# A nanobody against the bacterial ATP synthase epsilon chain

Target, the epsilon chain: MTDRFLLSVLTPDTKIFDGSVDHVAVSGDQGEFGVLPGHYPYITAVRPGALSLETKDGKQVWAVGPGFAQVAAEKVSIVVSSCRPVADIDVEASKQALAQAEKVLLDASPGDSEYADAEIEAAIALGEIVAAERLQG

Starting nanobody: EVQLVESGGGLVQTGGSLRLSCTASGSILSFYIMGWYRQVPGTQYELVAGITRSGGTFYEDSVKGRFTISRDNAKNTLYLQMNSLKPEDTGMYYCAGVSTRTGDLSWGQGTQVTVSS

Structure prediction before any mutation:
């Protein structure tokens, strides 16, 4: 009996991953969570950060933006607004983007579209920073 | 807190169409991503379709080509147009969103869709 399960990771433009994995970890509402075979079904938010997965061929790490995770008995489906290989991330550029977005959040009103745009930019940048730090540690 | 309320469900024959609506109590642009899930009671939830704030869409394979997700930002309403309905589309349909401000998941109460043969 195998301890693997199916994983699907999607963005609006493309299917990033579809296959069998031993493990997947992603940031949720209550912090990082891992999924093992036979876990109880649930749906939760995905927070910006690292998505790591493990196959028989090794480990992969991605930076993801916000999204949904659906956990079922034999399959996990993850849909995220953005997904990038952690190797492509320039951490210093991400830190600058976060700082710039945070300046906008201080000046704008929560009801403005400018505020919502800055929230998205901050989330993306934070996810990149967290994902890059996860690879180094 | 932005609340989500679904409507538009009902009983329809195989091959028919329905349009579901999800009305938000505030701006739907305050969500990073919104989507529709469905469930037959006692079974697992299934993602049906999603839309990001920038307008990118995604669909479960079983509904692709038959269902269309869309939104009207001025009315703060998310839609699911369901065509060529099949009995296996029967279920409770929920609208969900992830807040840009809190990162929390919001769900509606659901609307029942029943497709008869």
């Amino acid at each position: 009996m195998t301890d693997r399960f199916l994983l699907s990771v999607l963005t609006p433009d493309t299917k990033i991953f579809d296959g069998s994995v031993d493990h997947v970890a992603v940031s949720g509402d209550q912090g990082e969570f891992g999924v093992l075979p036979g876990h109880y079904p649930y749906i939760t938010a995905v927070r910006p950060g690292a998505l790591s997965l493990e196959t028989k061929d090794g480990k992969q790490v991605w930076a993801v933006g916000p999204g949904f995770a659906q956990v079922a008995a034999e399959k996990v489906s993850i849909v995220v607004s953005s997904c990038r290989p952690v190797a492509d991330i320039d951490v210093e550029a991400s830190k600058q983007a976060l700082a710039q977005a945070e300046k906008v959040l201080l000046d704008a009103s929560p009801g403005d579209s400018e505020y919502a745009d800055a929230e998205i930019e901050a989330a993306i940048a934070l996810g990149e920073i967290v994902a890059a730090e996860r690879l180094q540690g | 807190e932005v609340q989500l309320v679904e409507s538009g469900g009902g009983l329809v024959q195989t091959g028919g169409s329905l349009r579901l609506s999800c009305t938000a109590s505030g701006s739907i642009l305050s969500f990073y991503i919104m989507g529709w899930y469905r469930q037959v009671p006692g079974t697992q939830y299934e993602l049906v379709a999603g839309i990001t704030r920038s307008g990118g869409t995604f669909y479960e394979d079983s509904v692709k080509g038959r269902f269309t997700i869309s939104r009207d930002n001025a009315k703060n309403t998310l839609y699911l147009q369901m065509n060529s309905l099949k009995p296996e589309d029967t279920g409770m349909y929920y609208c969900a969103g992830v807040s840009t401000r809190t990162g929390d998941l919001s769900w509606g109460q659901g609307t029942q869709v029943t497709v008869s043969s």

The nanobody began against the target's strands, with binder I33, Y37, A96, V98 and L105 gathered around target F68. Binder F58 lay by target P12 and V79, while binder Y32, R53 and T100 reached the target's A116–A123 helical stretch. Numbering is sequential along each chain and follows no antibody scheme.

All structures and effects on binding were computed, so they are plausible guesses rather than measurements. Each mutant was compared with the parent sequence, the best design up to that point.

## The rim around target P12 and P66

T52E+S54N+T100A was predicted to disfavor complex formation. In CDR2, E52 kept threonine's contacts with target P12 and S81, and neither residue at 54 engaged the target steadily. Alanine at 100 lacked the hydroxyl that had hydrogen-bonded to target E119, a possible cause, though the swaps were not separated.

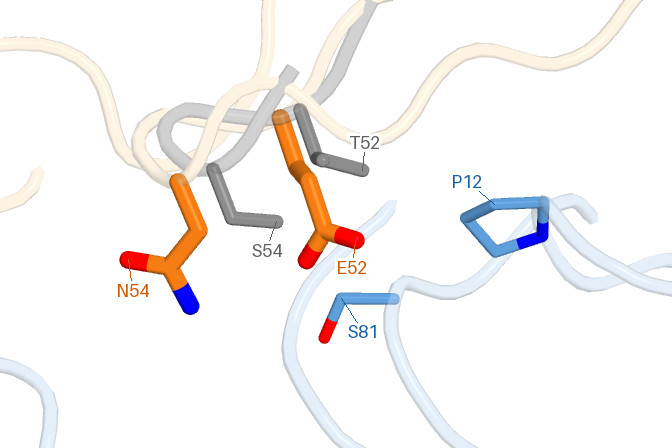
T52E and S54N near target P12 and S81, with old side chains gray, new ones orange and target residues blue. Only one of the repeated predictions is pictured each time, with dashes for its possible hydrogen bonds; the description keeps to bonds found in a majority of the models.

Y32S+G56P+G97S was flagged as a possible no-op for predicted affinity, and the parent stayed. Serine at 32 still met target P66 but lost the ring's reach to I120 and A123. Binder P56 settled against target P12, and S97 only grazed target F68, as glycine had. New contacts from binder T100 to target I120 and binder R101 to target E119 may have offset the loss.

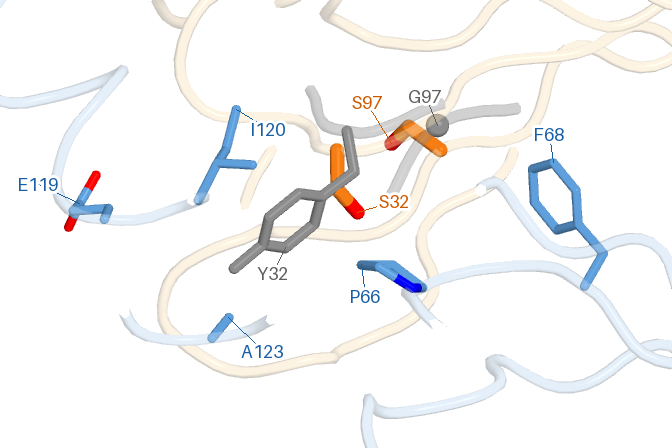
Y32S and G97S with target P66, F68, E119, I120 and A123.

## CDR3 and the target's I43–A45 strand

For I33W+L105M, we expected much weaker binding than the parent's. Binder I33 had rested on target G67 and F68, and binder L105 on target I43, T44 and F68. The mutant could not be placed reliably, so crowding by the bulky tryptophan is only a guess.

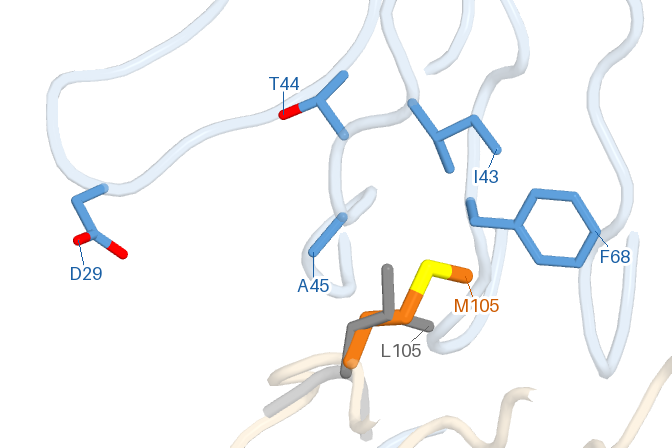
L105M with target D29, I43, T44, A45 and F68.

The modelled interface of G103Y+L105I was likely better than the parent's. Glycine at 103 had only skimmed the target, whereas tyrosine lay against target R47, P48 and P66. Isoleucine at 105 kept leucine's partners and added target A45. The extra packing from either or both apparently outweighed a lost salt bridge between binder R53 and target D117. Both swaps were carried forward.

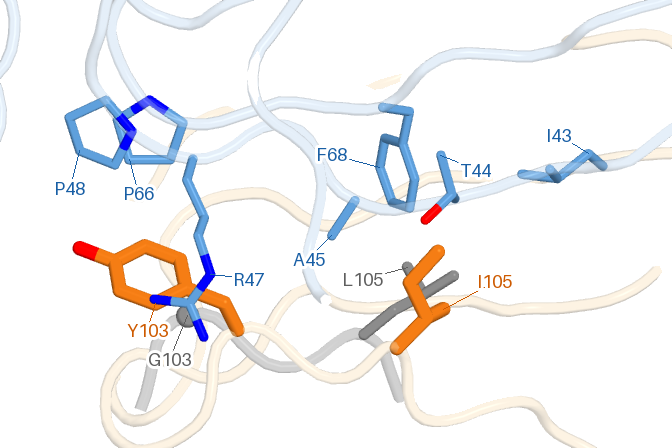
G103Y and L105I with target I43, T44, A45, R47, P48, P66 and F68.

G56E+I105R gave a large predicted affinity loss. Glutamate at 56 met target P12 but brought its negative charge near target D13. Arginine at 105 hydrogen-bonded to the backbone of target I43 while giving up T44, A45 and F68. The pose shifted, and binder F58 and Y103 lost some packing. Repulsion and a charge on a greasy patch could both have contributed.

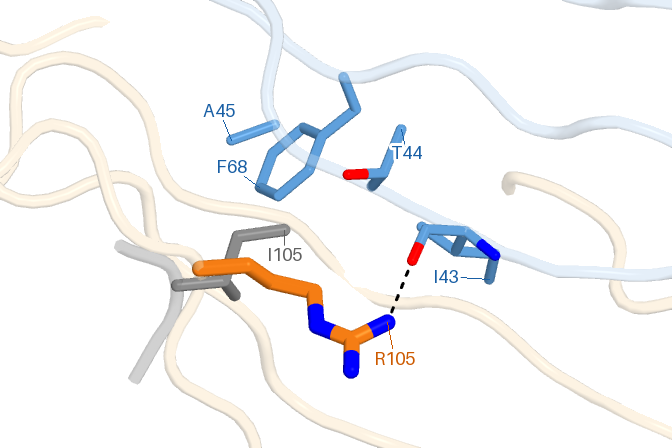
I105R with target I43, T44, A45 and F68.

R53V+Y103I+I105L was predicted to disfavor complex formation strongly. It removed binder R53, by then salt-bridged to target E119, and the ring lying on target R47, P48 and P66, and it restored leucine at 105. No dependable pose emerged to show which change mattered.

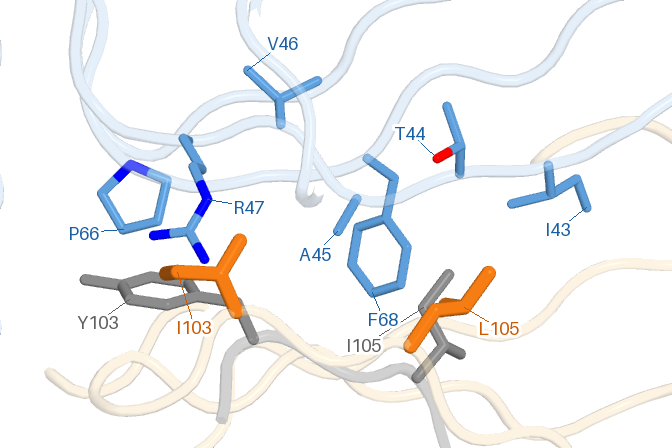
Y103I and I105L with target I43–R47, P66 and F68.

## Target F68 and the helical face

I33T raised a flag for a large loss of predicted affinity. Isoleucine had covered target G67 and F68, and with threonine the binder had no convincing placement. Threonine is also beta-branched but is smaller and polar, so this lone swap suggested that the spot needed a well-fitted hydrocarbon side chain.

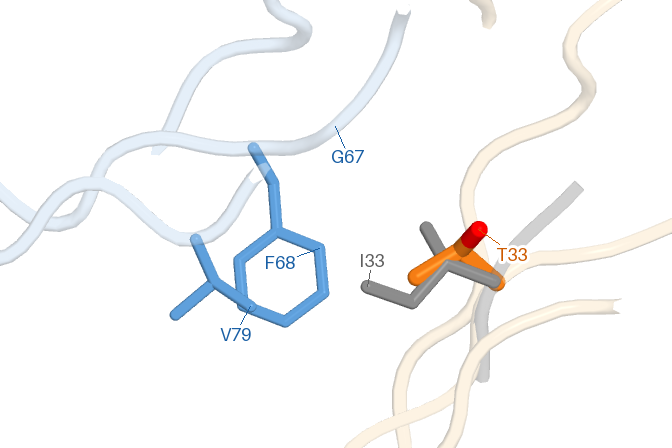
I33T with target G67, F68 and V79.

For S54R, binding was expected to be stronger than the parent's. Serine had only brushed target I120, while arginine lay along it and formed a salt bridge with target E121. A long aliphatic stem with a positive tip seemed to suit this pairing of hydrophobic and acidic helix residues. R54 joined the parent sequence.

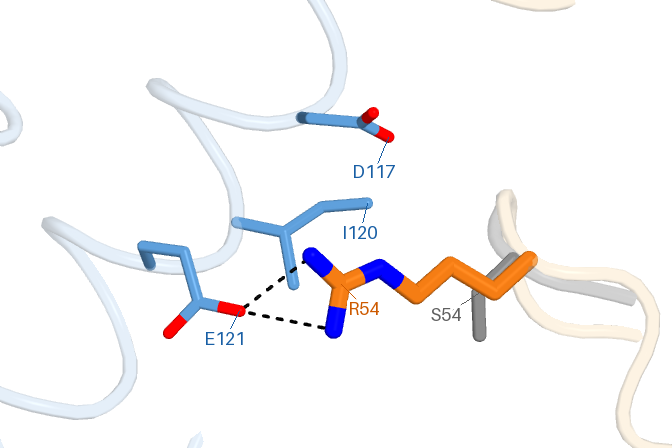
S54R with target D117, I120 and E121.

The modelled interface of I33Y+T100W was likely far worse than the parent's. Large aromatics replaced compact side chains that had rested on target G67 and F68, and on target E119. They may not have fitted, but the pose was too uncertain to tell.

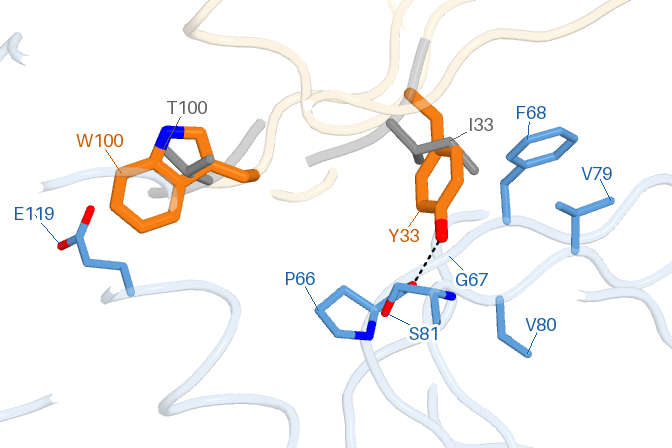
I33Y and T100W with target P66–F68, V79–S81 and E119.

I33N+R53F led to a steep fall in predicted affinity. Asparagine at 33 kept target F68 but lost G67. Phenylalanine at 53 touched target P66 and I120, without arginine's bonds to target E119 and the A116 backbone. Other contacts rearranged, with binder Y32 leaving target P66 and A123. Given I33T, the polar residue at 33 was a reasonable suspect.

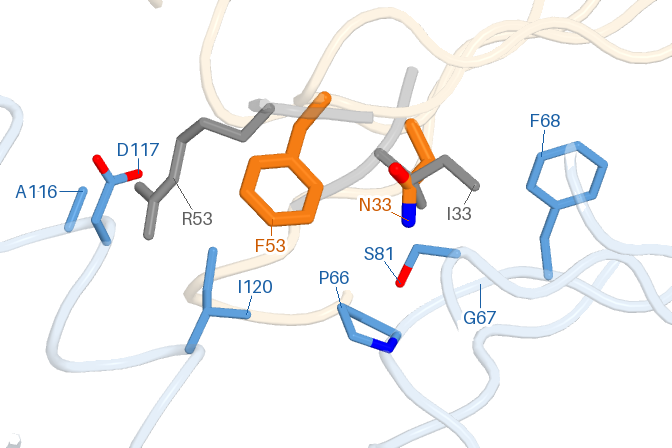
I33N and R53F with target P66–F68, S81, A116, D117 and I120.

R53I+I105L likely disfavored the modelled complex. Isoleucine at 53 retained only packing against target A116, and leucine at 105 lost target T44 and A45. Binder R54 gained a salt bridge to target D117, but binder Y32 lost some packing. Thinner coverage of both helix and strand may explain the result.

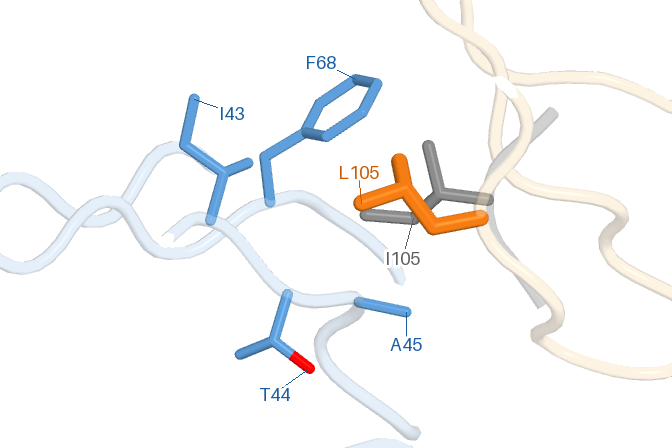
I105L with target I43, T44, A45 and F68.

S27N+R53S+Y103E was flagged for a possible gain in predicted affinity. Position 27, previously without a steady partner, now hydrogen-bonded to the backbone of target G111. Glutamate at 103 traded tyrosine's packing for a salt bridge with target R47. Serine at 53 gave up nearly all of arginine's helix contacts, but binder L29 reached target S113 and A116, and binder Y32 reached target I120. The smaller residue may have let CDR1 settle there, though no swap could be credited alone. All three were carried forward.

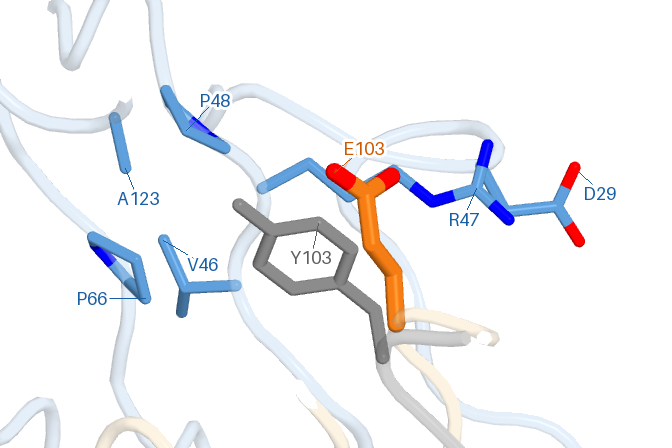
Y103E with target D29, V46, R47, P48, P66 and A123.

## The strand surface from target V79 to A45

For G56A+F58G, we expected binding far weaker than the parent's. Binder F58 had spanned target L10, T11, P12, V79 and V80, and glycine held none of them. Alanine at 56 rested on target P12, probably too little to make up for uncovering that largely hydrophobic patch.

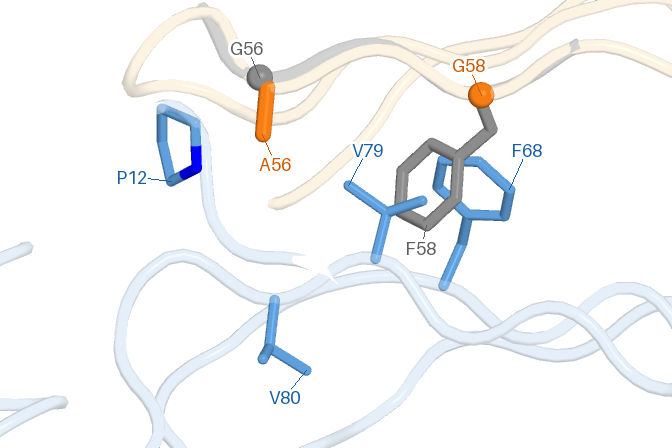
G56A and F58G with target P12, F68, V79 and V80, the old binder laid onto the new pose.

The computed interface of I33P+T100I+R101G was likely much poorer than the parent's. Proline at 33 kept target G67 but lost F68, and isoleucine at 100 touched target E119 without threonine's hydrogen bond. Position 101 had no steady partner either way. Binder N27, L29 and Y32 also lost contacts, perhaps because proline disturbed CDR1.

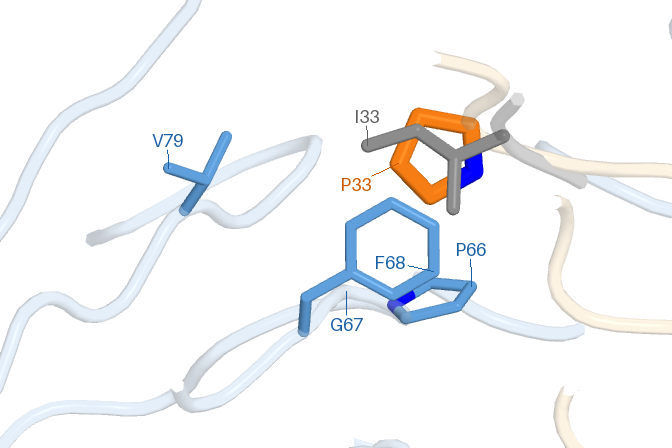
I33P with target P66, G67, F68 and V79.

I33T, made on the current parent, gave a large predicted affinity loss. Once more, replacing the isoleucine over target G67 and F68 left no trustworthy pose. The contacts gained since the earlier attempt apparently could not compensate.

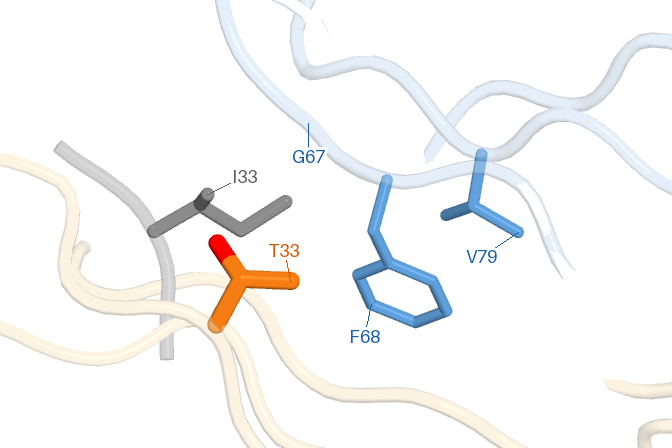
I33T beside target G67, F68 and V79.

M34V was predicted to leave complex formation about unchanged, and it was not kept. Methionine had scarcely reached target F68, and valine made no steady contact, suggesting a minor role at the interface. Binder I33 lost its contact with target G67 at no evident cost.

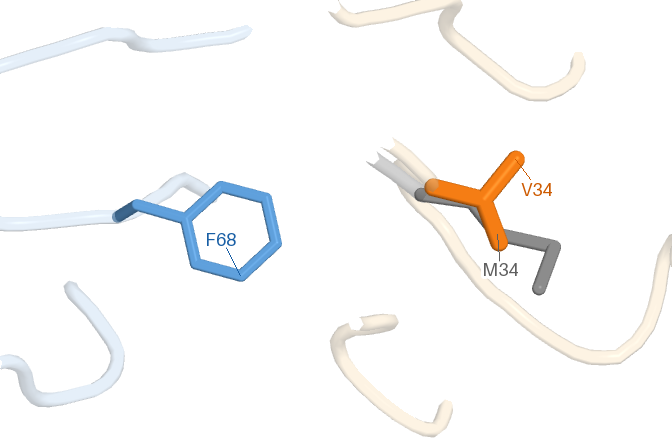
M34V beside target F68.

G56L+V98N drew a flag for a large drop in predicted affinity. Leucine at 56 leaned on target P12, which glycine had only grazed. Asparagine at 98 kept target F68 and hydrogen-bonded to the backbones of target V46 and G67, but lost valine's packing against target A45. Burying an amide may have cost more than those bonds repaid. Binder N27, Y32 and R54 lost contacts too.

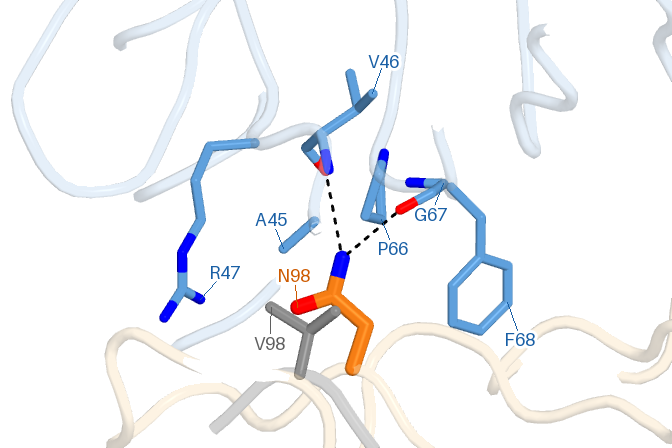
V98N with target A45–R47 and P66–F68.

For I33L+R54A+T100G, expected binding was much weaker than the parent's. Leucine at 33 still met target G67 and F68, but alanine at 54 lost target I120 and the E121 salt bridge, and glycine at 100 lost the hydrogen bond to target E119. The helix losses offered the simplest explanation, although leucine's different shape could also have mattered.

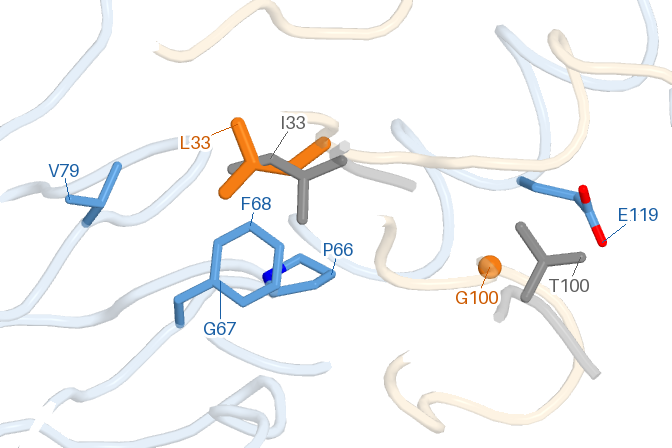
I33L and T100G with target P66–F68, V79 and E119.

## The whole interface

The best design carried S27N+R53S+S54R+G103E+L105I and was predicted to bind far better than the start, with a confidently modelled interface.

Final nanobody: EVQLVESGGGLVQTGGSLRLSCTASGNILSFYIMGWYRQVPGTQYELVAGITSRGGTFYEDSVKGRFTISRDNAKNTLYLQMNSLKPEDTGMYYCAGVSTRTEDISWGQGTQVTVSS

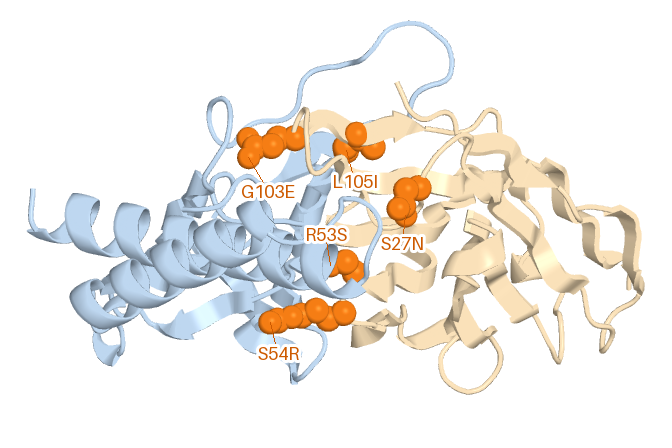
The final complex, with the target pale blue, the binder pale orange and side chains that differ from the start as orange spheres.

The predictions favored a hydrophobic center over target I43, A45 and F68, built from binder I33, V98 and I105 alongside framework Y37 and W107. An aromatic at binder 58 covered the neighboring patch around target P12 and V79. At the edges, they favored complementary charges, with binder R54 facing target E121 and binder E103 facing target R47. The best design also paired a small residue at 53 with L29, Y32 and the T100 hydroxyl on the target's helical face, and N27 at the backbone of target G111. Single swaps supported I33 and R54, while the other preferences rested on combined swaps or modelled contacts.

The predictions argued most consistently against replacing binder I33, since every mutant that did so fared far worse. With less certainty, they also argued against polar or charged residues at 98 and 105, removing the ring at 58, losing threonine at 100, and placing an acid at 56 near target D13.